User: The target is a DUF192 domain-containing protein from Candidatus Woesearchaeota archaeon, and the binder is a 67-residue minibinder.
Target sequence: MIFNKRTGKILSQKEKFCYGLFSQLKGLMFSKRKNLVFIFDRERNVSLHNWFVFFPIDVLFLDKEKRIIEIKIGLRPFEFYFAKKKAKYLVELGEQKSGLCQIGDILKW
Starting binder: SPAATKYIRKILKHVKEVKPEVEEVLANGDFSDDEDDEDNEEILELFLEFLRFLIPVLEIALREAEQ

Here is the predicted structure of the unmutated complex.
């Protein structure tokens, strides 16, 4: 369960954690709507694609304190996005509830 | 346009960085961090074919934009 520390609101009830190279490359390709949390081994500059993802997603970019530092709302199928800031965690919301948070909020799970 | 050229160049750089990662996973057969899909290898093989198609298309588009 992922929730916003400031508001107590729940962003995700069920999510999958992606720790390794394969799960991070696969992401949501050929899947139903669901939520993912990417756990990187270090802060990194992330480039995203939604190729073979057939629904729009919201993407939250988090620093090592799980603070939201960048948001992409409605990344569409076949769209690319190039993050401007380095992230330690990435939250992909196939269920698109990014309206429950804002830049600077800290997430917990 | 200069903006379109910059965007194409960014995509090409990203695709060229991702392709060897996909090749590495396929070569090692290491799907262990995602246990719930029997089609995992086929998914990555399709993605690799997509990347192999996309790179030359983007290279042509970039050359045309720079002329």
């Amino acid at each position: 369960m992922i929730f916003n520390k400031r508001t107590g609101k729940i962003l995700s009830q069920k999510e999958k954690f992606c720790y390794g190279l394969f799960s991070q490359l696969k992401g949501l390709m050929f899947s139903k709507r669901k939520n993912l949390v990417f756990i990187f081994d270090r802060e990194r500059n992330v480039s995203l694609h939604n190729w073979f993802v057939f629904f729009p997603i919201d993407v939250l970019f988090l620093d090592k304190e799980k603070r939201i530092i960048e948001i992409k709302i409605g990344l569409r199928p076949f769209e690319f996005y190039f993050a401007k800031k380095k992230a330690k965690y990435l939250v992909e919301l196939g269920e698109q509830k990014s309206g429950l948070c804002q830049i600077g909020d800290i997430l917990k799970w | 346009s200069p903006a379109a050229t910059k965007y194409i160049r960014k995509i090409l750089k990203h695709v060229k960085e991702v392709k060897p990662e996909v090749e590495e996973v396929l070569a090692n057969g290491d799907f262990s961090d995602d246990e719930d899909d029997e089609d995992n290898e086929e998914i990555l093989e399709l993605f690799l074919e997509f990347l192999r198609f996309l790179i030359p298309v983007l290279e042509i588009a970039l050359r045309e934009a720079e002329q």
Every structure and every outcome we discuss is a model's prediction; nothing here has been tested at the bench, so whether any of these designs really binds is unknown. The first candidate is I11M, in the binder's first helix. Is the I11M variant an improvement over the starting design for binding the target?

Advisor: Yes, a predicted improvement, so M11 joins the incumbent. I11 lies against the target's F80 and F82, and M11 covers the same two rings. The modelled difference is next door: the binder's Y7 now hydrogen-bonds to the backbone of F80. Methionine is slimmer and more flexible than isoleucine, which may let the helix settle a little differently.

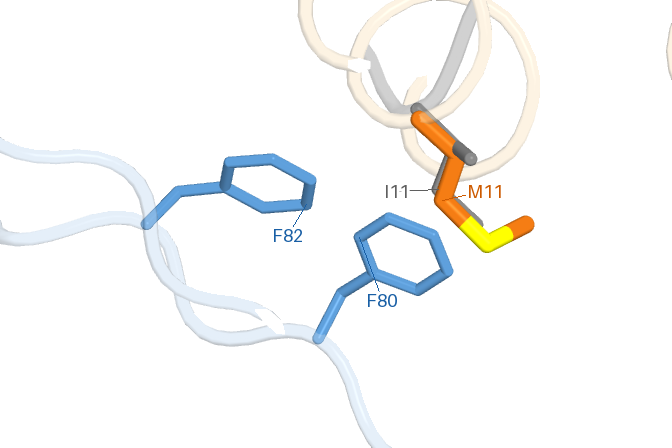
I11M beside the target's F80 and F82, with the old side chain in gray, the new one in orange and the target in blue. Here and below, any dashes link polar atoms that lie close in one sampled model; the text follows the consensus of the predictions, so the two can differ.

User: Next is F31K/L44I/L54E: one mutation in the loop between the helices, two in helix 2. Would F31K/L44I/L54E hurt how this binder sticks to the target?

Advisor: Yes, it's predicted to hurt, and by a lot; the incumbent stays. In the incumbent, F31 and L44 both rest on the target's F22, while L54 touches W51. The model gives no trustworthy pose for the variant, so there are no new contacts to compare. A likely reason is that K31 and E54 put charge where greasy side chains had met aromatic rings, but the three changes can't be separated.

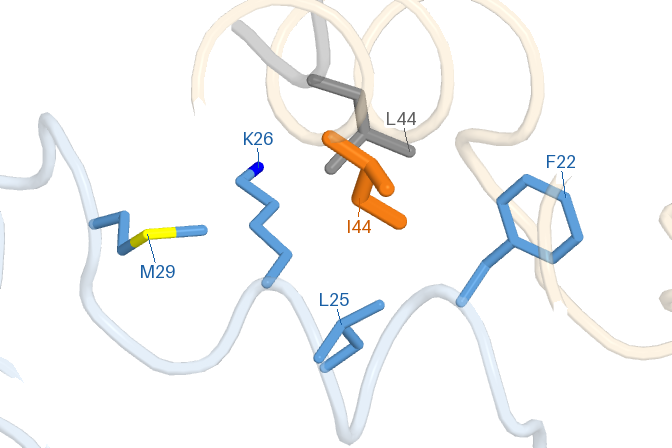
L44I near the target's F22, L25, K26 and M29.

User: Now M11F/V25F/D36Q, with two mutations in helix 1 and one in the loop. Classify the M11F/V25F/D36Q variant as affinity-enhancing, affinity-reducing, or neutral toward the target.

Advisor: Affinity-reducing, by a large predicted margin, so the incumbent keeps M11, V25 and D36. Before the change, M11 covers F80 and F82, V25 sits on L21 and F22, and D36 forms salt bridges with the target's K16 and K34. The variant's placement is too uncertain to read. Q36 has no charge to offer those lysines, and two added phenylalanines need more room; either could matter, and nothing here tells them apart.

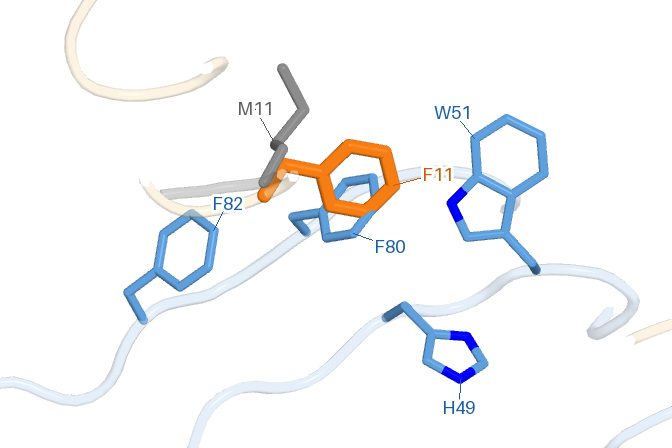
M11F laid onto the earlier design's pose, near the target's H49, W51, F80 and F82.

User: F47L is a single mutation in helix 2. Does F47L leave binding unchanged?

Advisor: No, binding goes up in the prediction, and L47 is carried forward. F47 touches the target's M29, H49 and F52; L47 keeps M29 and reaches W51 instead. Meanwhile the binder's H14 picks up a hydrogen bond to H49, and both H14 and V15 now meet W51. The smaller side chain probably makes room for helix 1 to come closer to that part of the target.

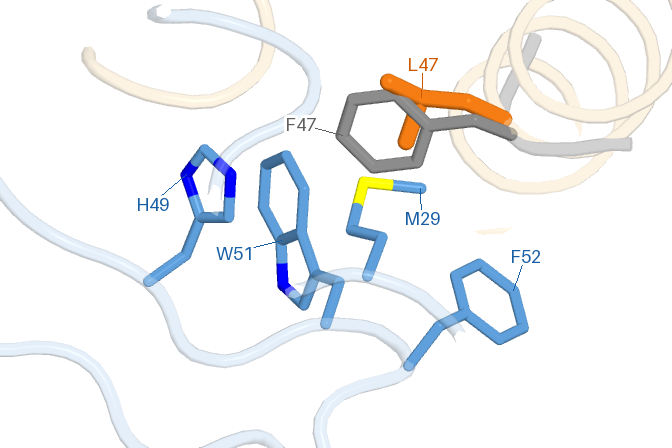
F47L among the target's M29, H49, W51 and F52.

User: With M11 and L47 in the incumbent, take F31L/N40D/L51P: one loop mutation, two in helix 2. How would you describe the impact of F31L/N40D/L51P on binding?

Advisor: Negligible, most likely; the predicted result is about level, and the incumbent stands. L31 still covers F22, and P51 still touches W51. At position 40, a hydrogen bond to the target's K26 becomes a salt bridge, as expected when a neutral amide is replaced by an acid. Elsewhere, H14 gains L48 but loses W51, and D33 drops one hydrogen bond, to the backbone of G20. Gains and losses seem to offset each other.

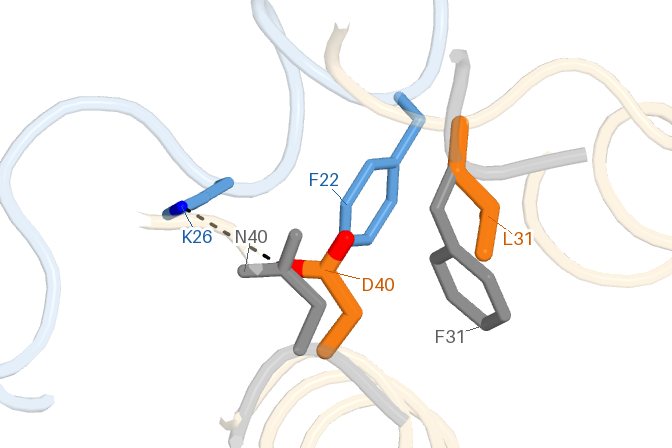
N40D and F31L near the target's F22 and K26.

User: K10L, on helix 1, swaps a charged residue for a greasy one. Say whether K10L raises binding.

Advisor: It doesn't; predicted binding is flat, and K10 remains. Both side chains rest on the target's F82 and nothing else. Lysine's long hydrocarbon stem can probably cover that ring about as well as leucine does, so the charge at its tip appears to matter little here.

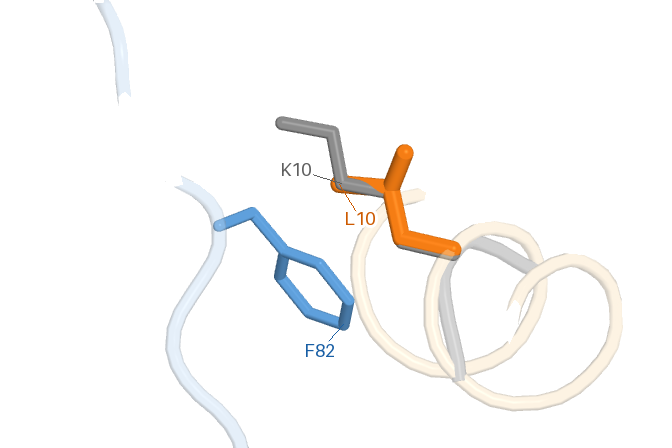
K10L against the target's F82.

User: V15Y puts a large aromatic residue in helix 1. Is the V15Y variant an improvement over the incumbent for binding the target?

Advisor: No, it's a step backward, and a large one by the prediction, so V15 stays. V15 sits on the target's W51 and F80. Y15 keeps F80, adds H49 and forms a hydrogen bond to W51, which sounds attractive. But its neighbors pay: M11 loses F82, and H14 loses both its hydrogen bond to H49 and its contact with W51. Tyrosine is probably too bulky for this spot.

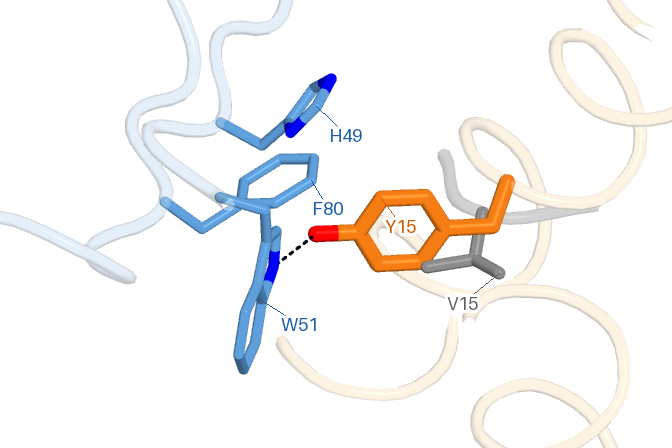
V15Y near the target's H49, W51 and F80.

User: V22I/L47K changes one residue in each helix. Would V22I/L47K hurt how this binder sticks to the target?

Advisor: Yes, it's predicted to hurt badly, and the incumbent is unchanged. V22 touches the target's L25, while L47 lies on M29 and W51. No reliable arrangement comes out for the variant. V22I is a mild change, adding one carbon, whereas L47K sets a positive charge against a nonpolar patch. The lysine is the likelier culprit, though the pair was never split.

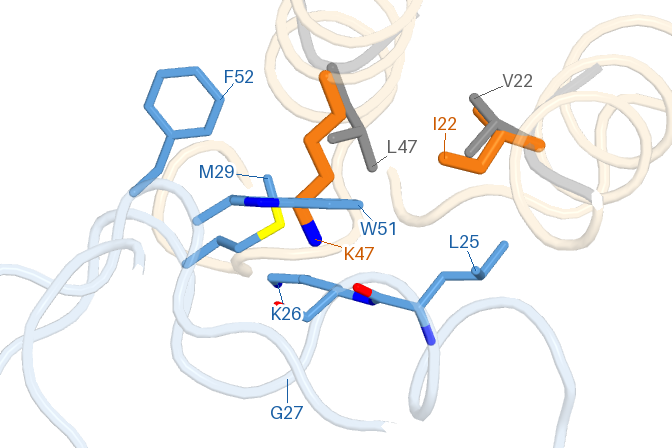
L47K and V22I laid onto the earlier design's pose, near the target's L25, K26, G27, M29, W51 and F52.

User: D37F/F50Q pairs a loop mutation with one in helix 2. Classify the D37F/F50Q variant as affinity-enhancing, affinity-reducing, or neutral toward the target.

Advisor: Affinity-reducing, again by a large predicted margin; D37 and F50 stay. D37 forms a salt bridge with the target's K26, and F37 can only lie against that lysine. F50 covers W51, F52 and F78; Q50 loses F78. H14 and V15 also come away from W51. Losing a charge pair and an aromatic ring fits the drop, but their shares are unknown.

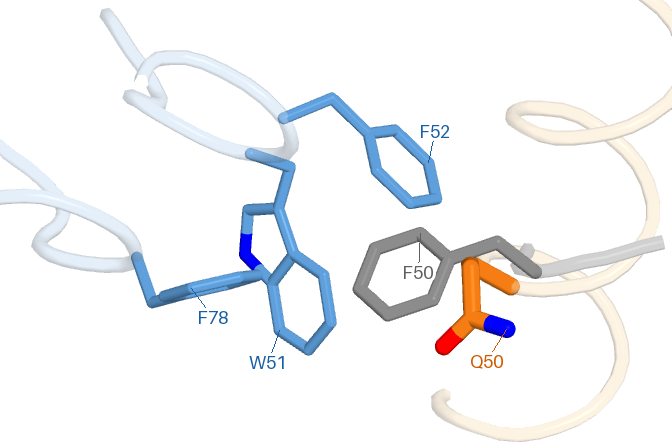
F50Q beside the target's W51, F52 and F78.

User: Back to position 10 in helix 1, this time with K10R. Does K10R leave binding unchanged?

Advisor: Yes, unchanged as far as the prediction can tell, so K10 is kept. R10 rests on the target's F82 just as K10 does, and it carries the same positive charge. With K10L also level, this position looks tolerant.

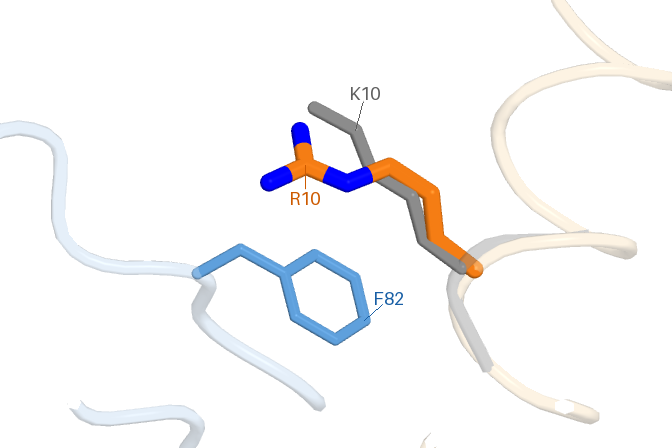
K10R against the target's F82.

User: M11Q/E21Q/F31Y has two mutations in helix 1 and one in the loop. How would you describe the impact of M11Q/E21Q/F31Y on binding?

Advisor: Positive, most likely: the variant is predicted to be better and becomes the incumbent. The contacts hardly explain why. Q11 still covers F80 and F82, Q21 still touches L21 and L25, and Y31 still rests on F22; the one gain is H14 meeting H49. E21Q does remove a negative charge that had no positive partner on the target, but credit can't be assigned among the three.

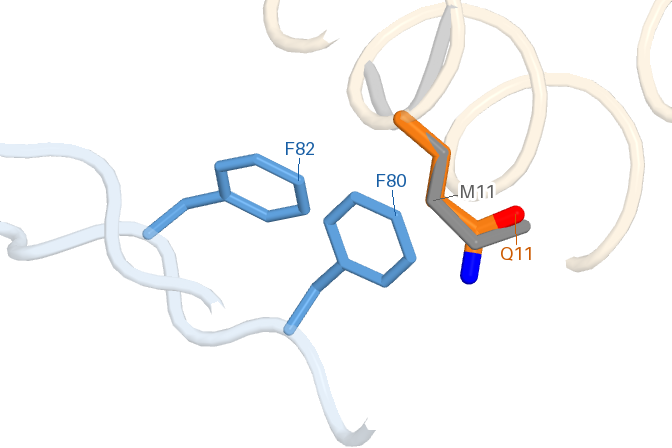
M11Q near the target's F80 and F82.

User: With Q11, Q21 and Y31 now carried, V22Y/V25E/D33S alters two helix 1 valines and a loop aspartate. Say whether V22Y/V25E/D33S raises binding.

Advisor: It doesn't; it's predicted to lower it sharply, and the incumbent holds. V22 and V25 sit on the target's L21, F22 and L25. D33's side chain hydrogen-bonds to the backbone of G20, L21 and S23, and to S23's side chain. The variant has no dependable pose. Serine is shorter and uncharged, so it could hardly replace all of that, while E25 would set a charge against greasy residues. Which change does the most harm is unresolved.

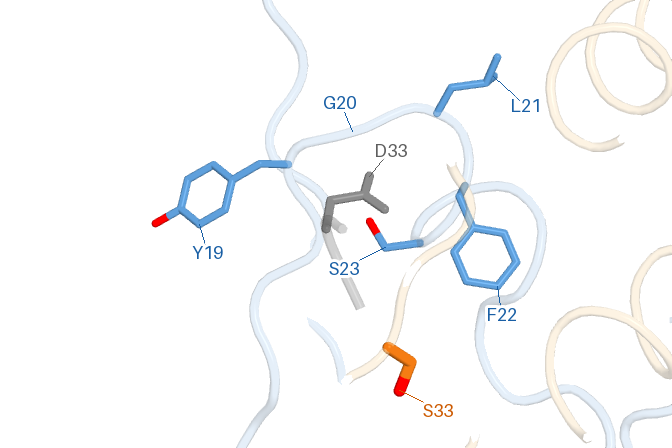
D33S laid onto the earlier design's pose, near the target's Y19, G20, L21, F22 and S23.

User: D34S, also in the loop, stands alone. Is the D34S variant an improvement over the incumbent for binding the target?

Advisor: No, it's on par in the prediction, and D34 stays. D34 forms salt bridges with the target's K16 and K26; S34 can't, and keeps only F22. Yet in the model the neighboring acids step in, with E35 pairing with K16 and D36 with K26. This loop is rich in negative charge, which probably makes any one of its acids easier to spare.

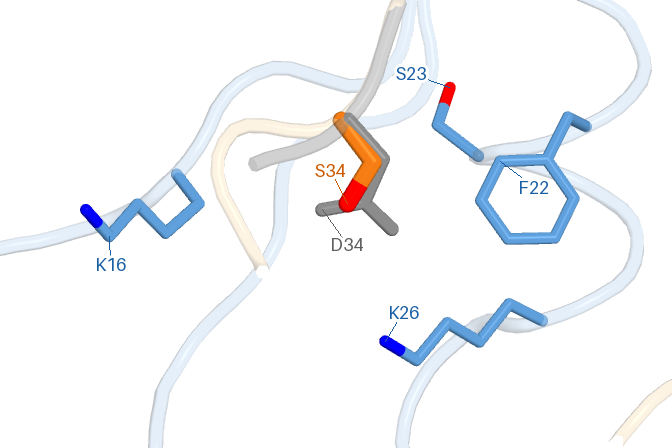
D34S near the target's K16, F22, S23 and K26.

User: H14N/L51F takes one residue from each helix. Would H14N/L51F hurt how this binder sticks to the target?

Advisor: Yes, it's predicted to hurt, and severely, so H14 and L51 remain. H14 touches S47, H49, W51 and F80 and hydrogen-bonds to H49; N14 keeps only F80. F51 holds W51 and adds F80, but the binder's Y7 and K10 lose F82, and Q11 loses F80. Asparagine is smaller than histidine and has no ring, and the larger F51 may also push the helices out of place. The two effects are entangled.

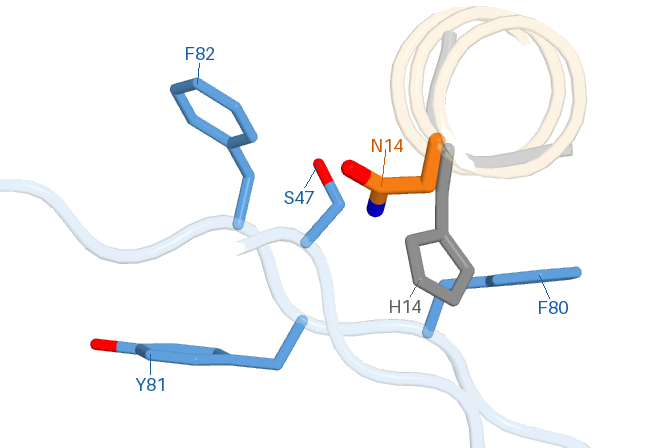
H14N near the target's S47, F80, Y81 and F82, with the old binder laid onto the new pose.

User: V15T/L47M revisits two positions, one in each helix. Classify the V15T/L47M variant as affinity-enhancing, affinity-reducing, or neutral toward the target.

Advisor: Affinity-enhancing, by prediction, and both mutations are carried forward. The contacts don't show why. M47 touches M29 and W51 just as L47 did, while T15 keeps W51 but gives up F80, and H14 loses W51. If anything, the list is shorter. What can be said is that threonine is close to valine in size, so position 15 stays small, and that methionine keeps position 47 nonpolar.

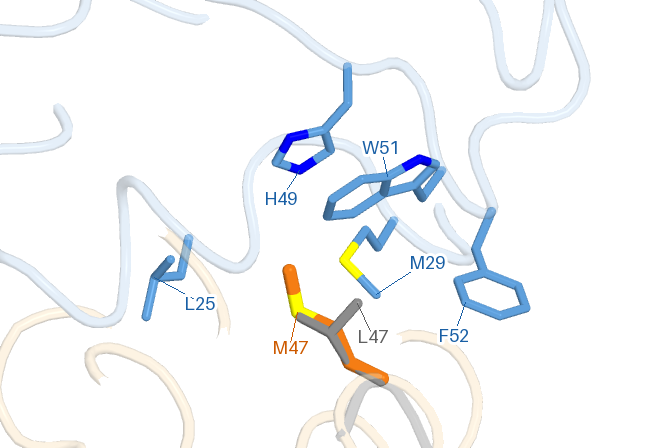
L47M among the target's L25, M29, H49, W51 and F52.

User: Now D36R/L44Q/L54H, one loop mutation and two in helix 2. Does D36R/L44Q/L54H leave binding unchanged?

Advisor: No, binding goes down, far down in the prediction, and the incumbent is kept. D36 forms a salt bridge with the target's K16, L44 lies on F22, and L54 on W51. The model can't settle on a pose for the variant. R36 would face K16 with a like charge, and Q44 and H54 bring polarity to nonpolar contacts. All three look unfavorable, and none is isolated.

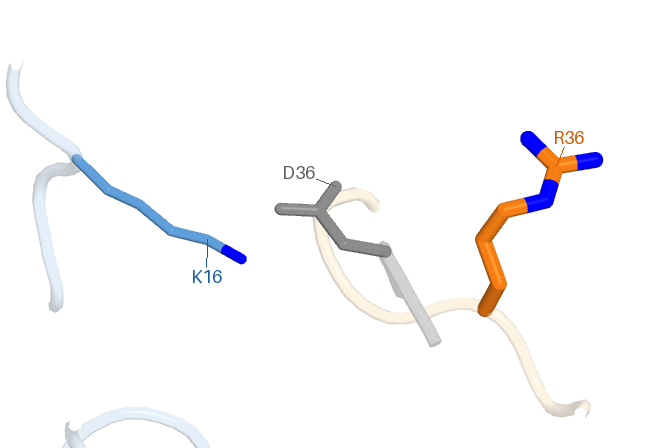
D36R laid onto the earlier design's pose, near the target's K16.

User: L44V/L46I is gentler, with two mutations in helix 2. How would you describe the impact of L44V/L46I on binding?

Advisor: Negligible, most likely, so L44 and L46 stay for now. V44 still covers the target's F22, and I46 still covers F30 and F52. These are swaps between similar greasy side chains, and the predicted outcome is correspondingly flat.

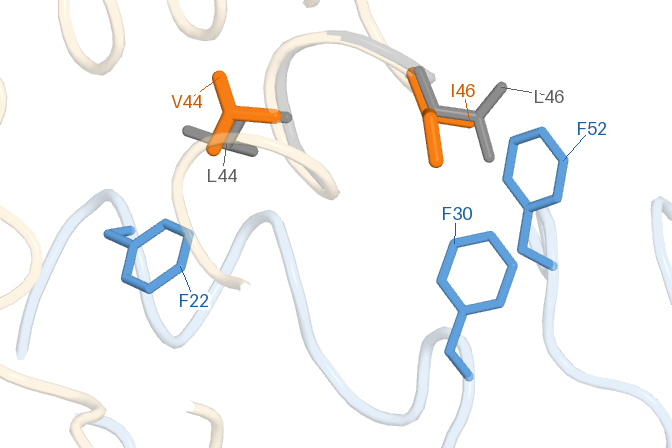
L46I and L44V near the target's F22, F30 and F52.

User: N40G/L46I/F50Y lies entirely in helix 2. Say whether N40G/L46I/F50Y raises binding.

Advisor: It does, by prediction, and all three mutations are kept. G40 gives up the hydrogen bond to K26 and most of the contact with F22. I46 and Y50 hold every aromatic contact their predecessors had. Around them, D33 gains a hydrogen bond to the backbone of F22, D37 reaches F22, and I43 reaches K26. Losing the side chain at 40 may let the loop sit closer, but the three changes weren't separated.

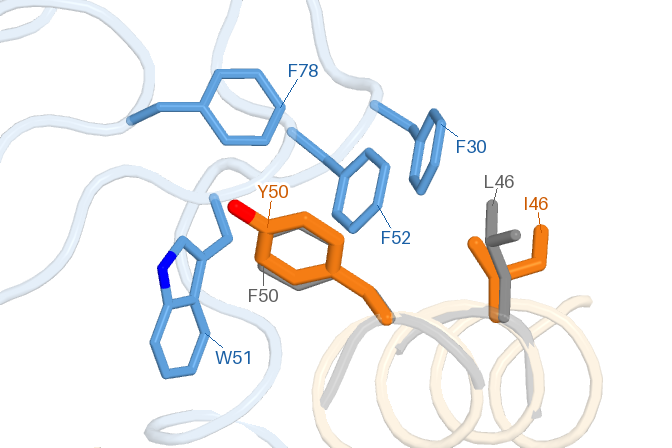
F50Y and L46I among the target's F30, W51, F52 and F78.

User: Which design is the overall best, then, and what does this target want from a binder?

Advisor: That last variant is the best of the series, predicted to be far better than the starting design, with a confidently modelled interface.
Best design: SPAATKYIRKQLKHTKEVKPQVEEVLANGDYSDDEDDEDGEEILEIMLEYLRFLIPVLEIALREAEQ

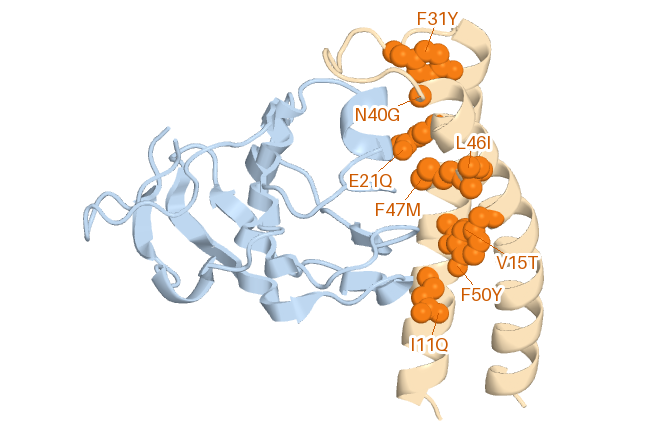
The whole modelled complex, with the target in pale blue, the binder in pale orange and the side chains that differ from the start as orange spheres.

The predictions favor three things. First, cover the target's aromatic surface with fitted, mostly nonpolar side chains. In helix 2, position 44 should be greasy, since leucine and valine serve but glutamine appears only in a failed combination. Position 47 suits leucine or methionine, and position 50 an aromatic that spans W51, F52 and F78. Helix 1 needs something small at 15, where tyrosine alone is costly, and probably histidine at 14. Position 11 accepts methionine or glutamine over F80 and F82, while position 10 is forgiving.

Second, keep the loop acidic, facing K16 and K26. D33, with its hydrogen bonds around G20 to S23, looks like the one to protect, though its replacement was only tried alongside others. D34 can be spared while its acidic neighbors remain.

Third, avoid charge against the greasy patches, positive charge in the acidic loop, and extra bulk between the helices. Lysine at 31 or 47, glutamate at 25 or 54, and arginine at 36 all appear in large predicted losses, though always in company, so each is a strong suspicion rather than a proven fault.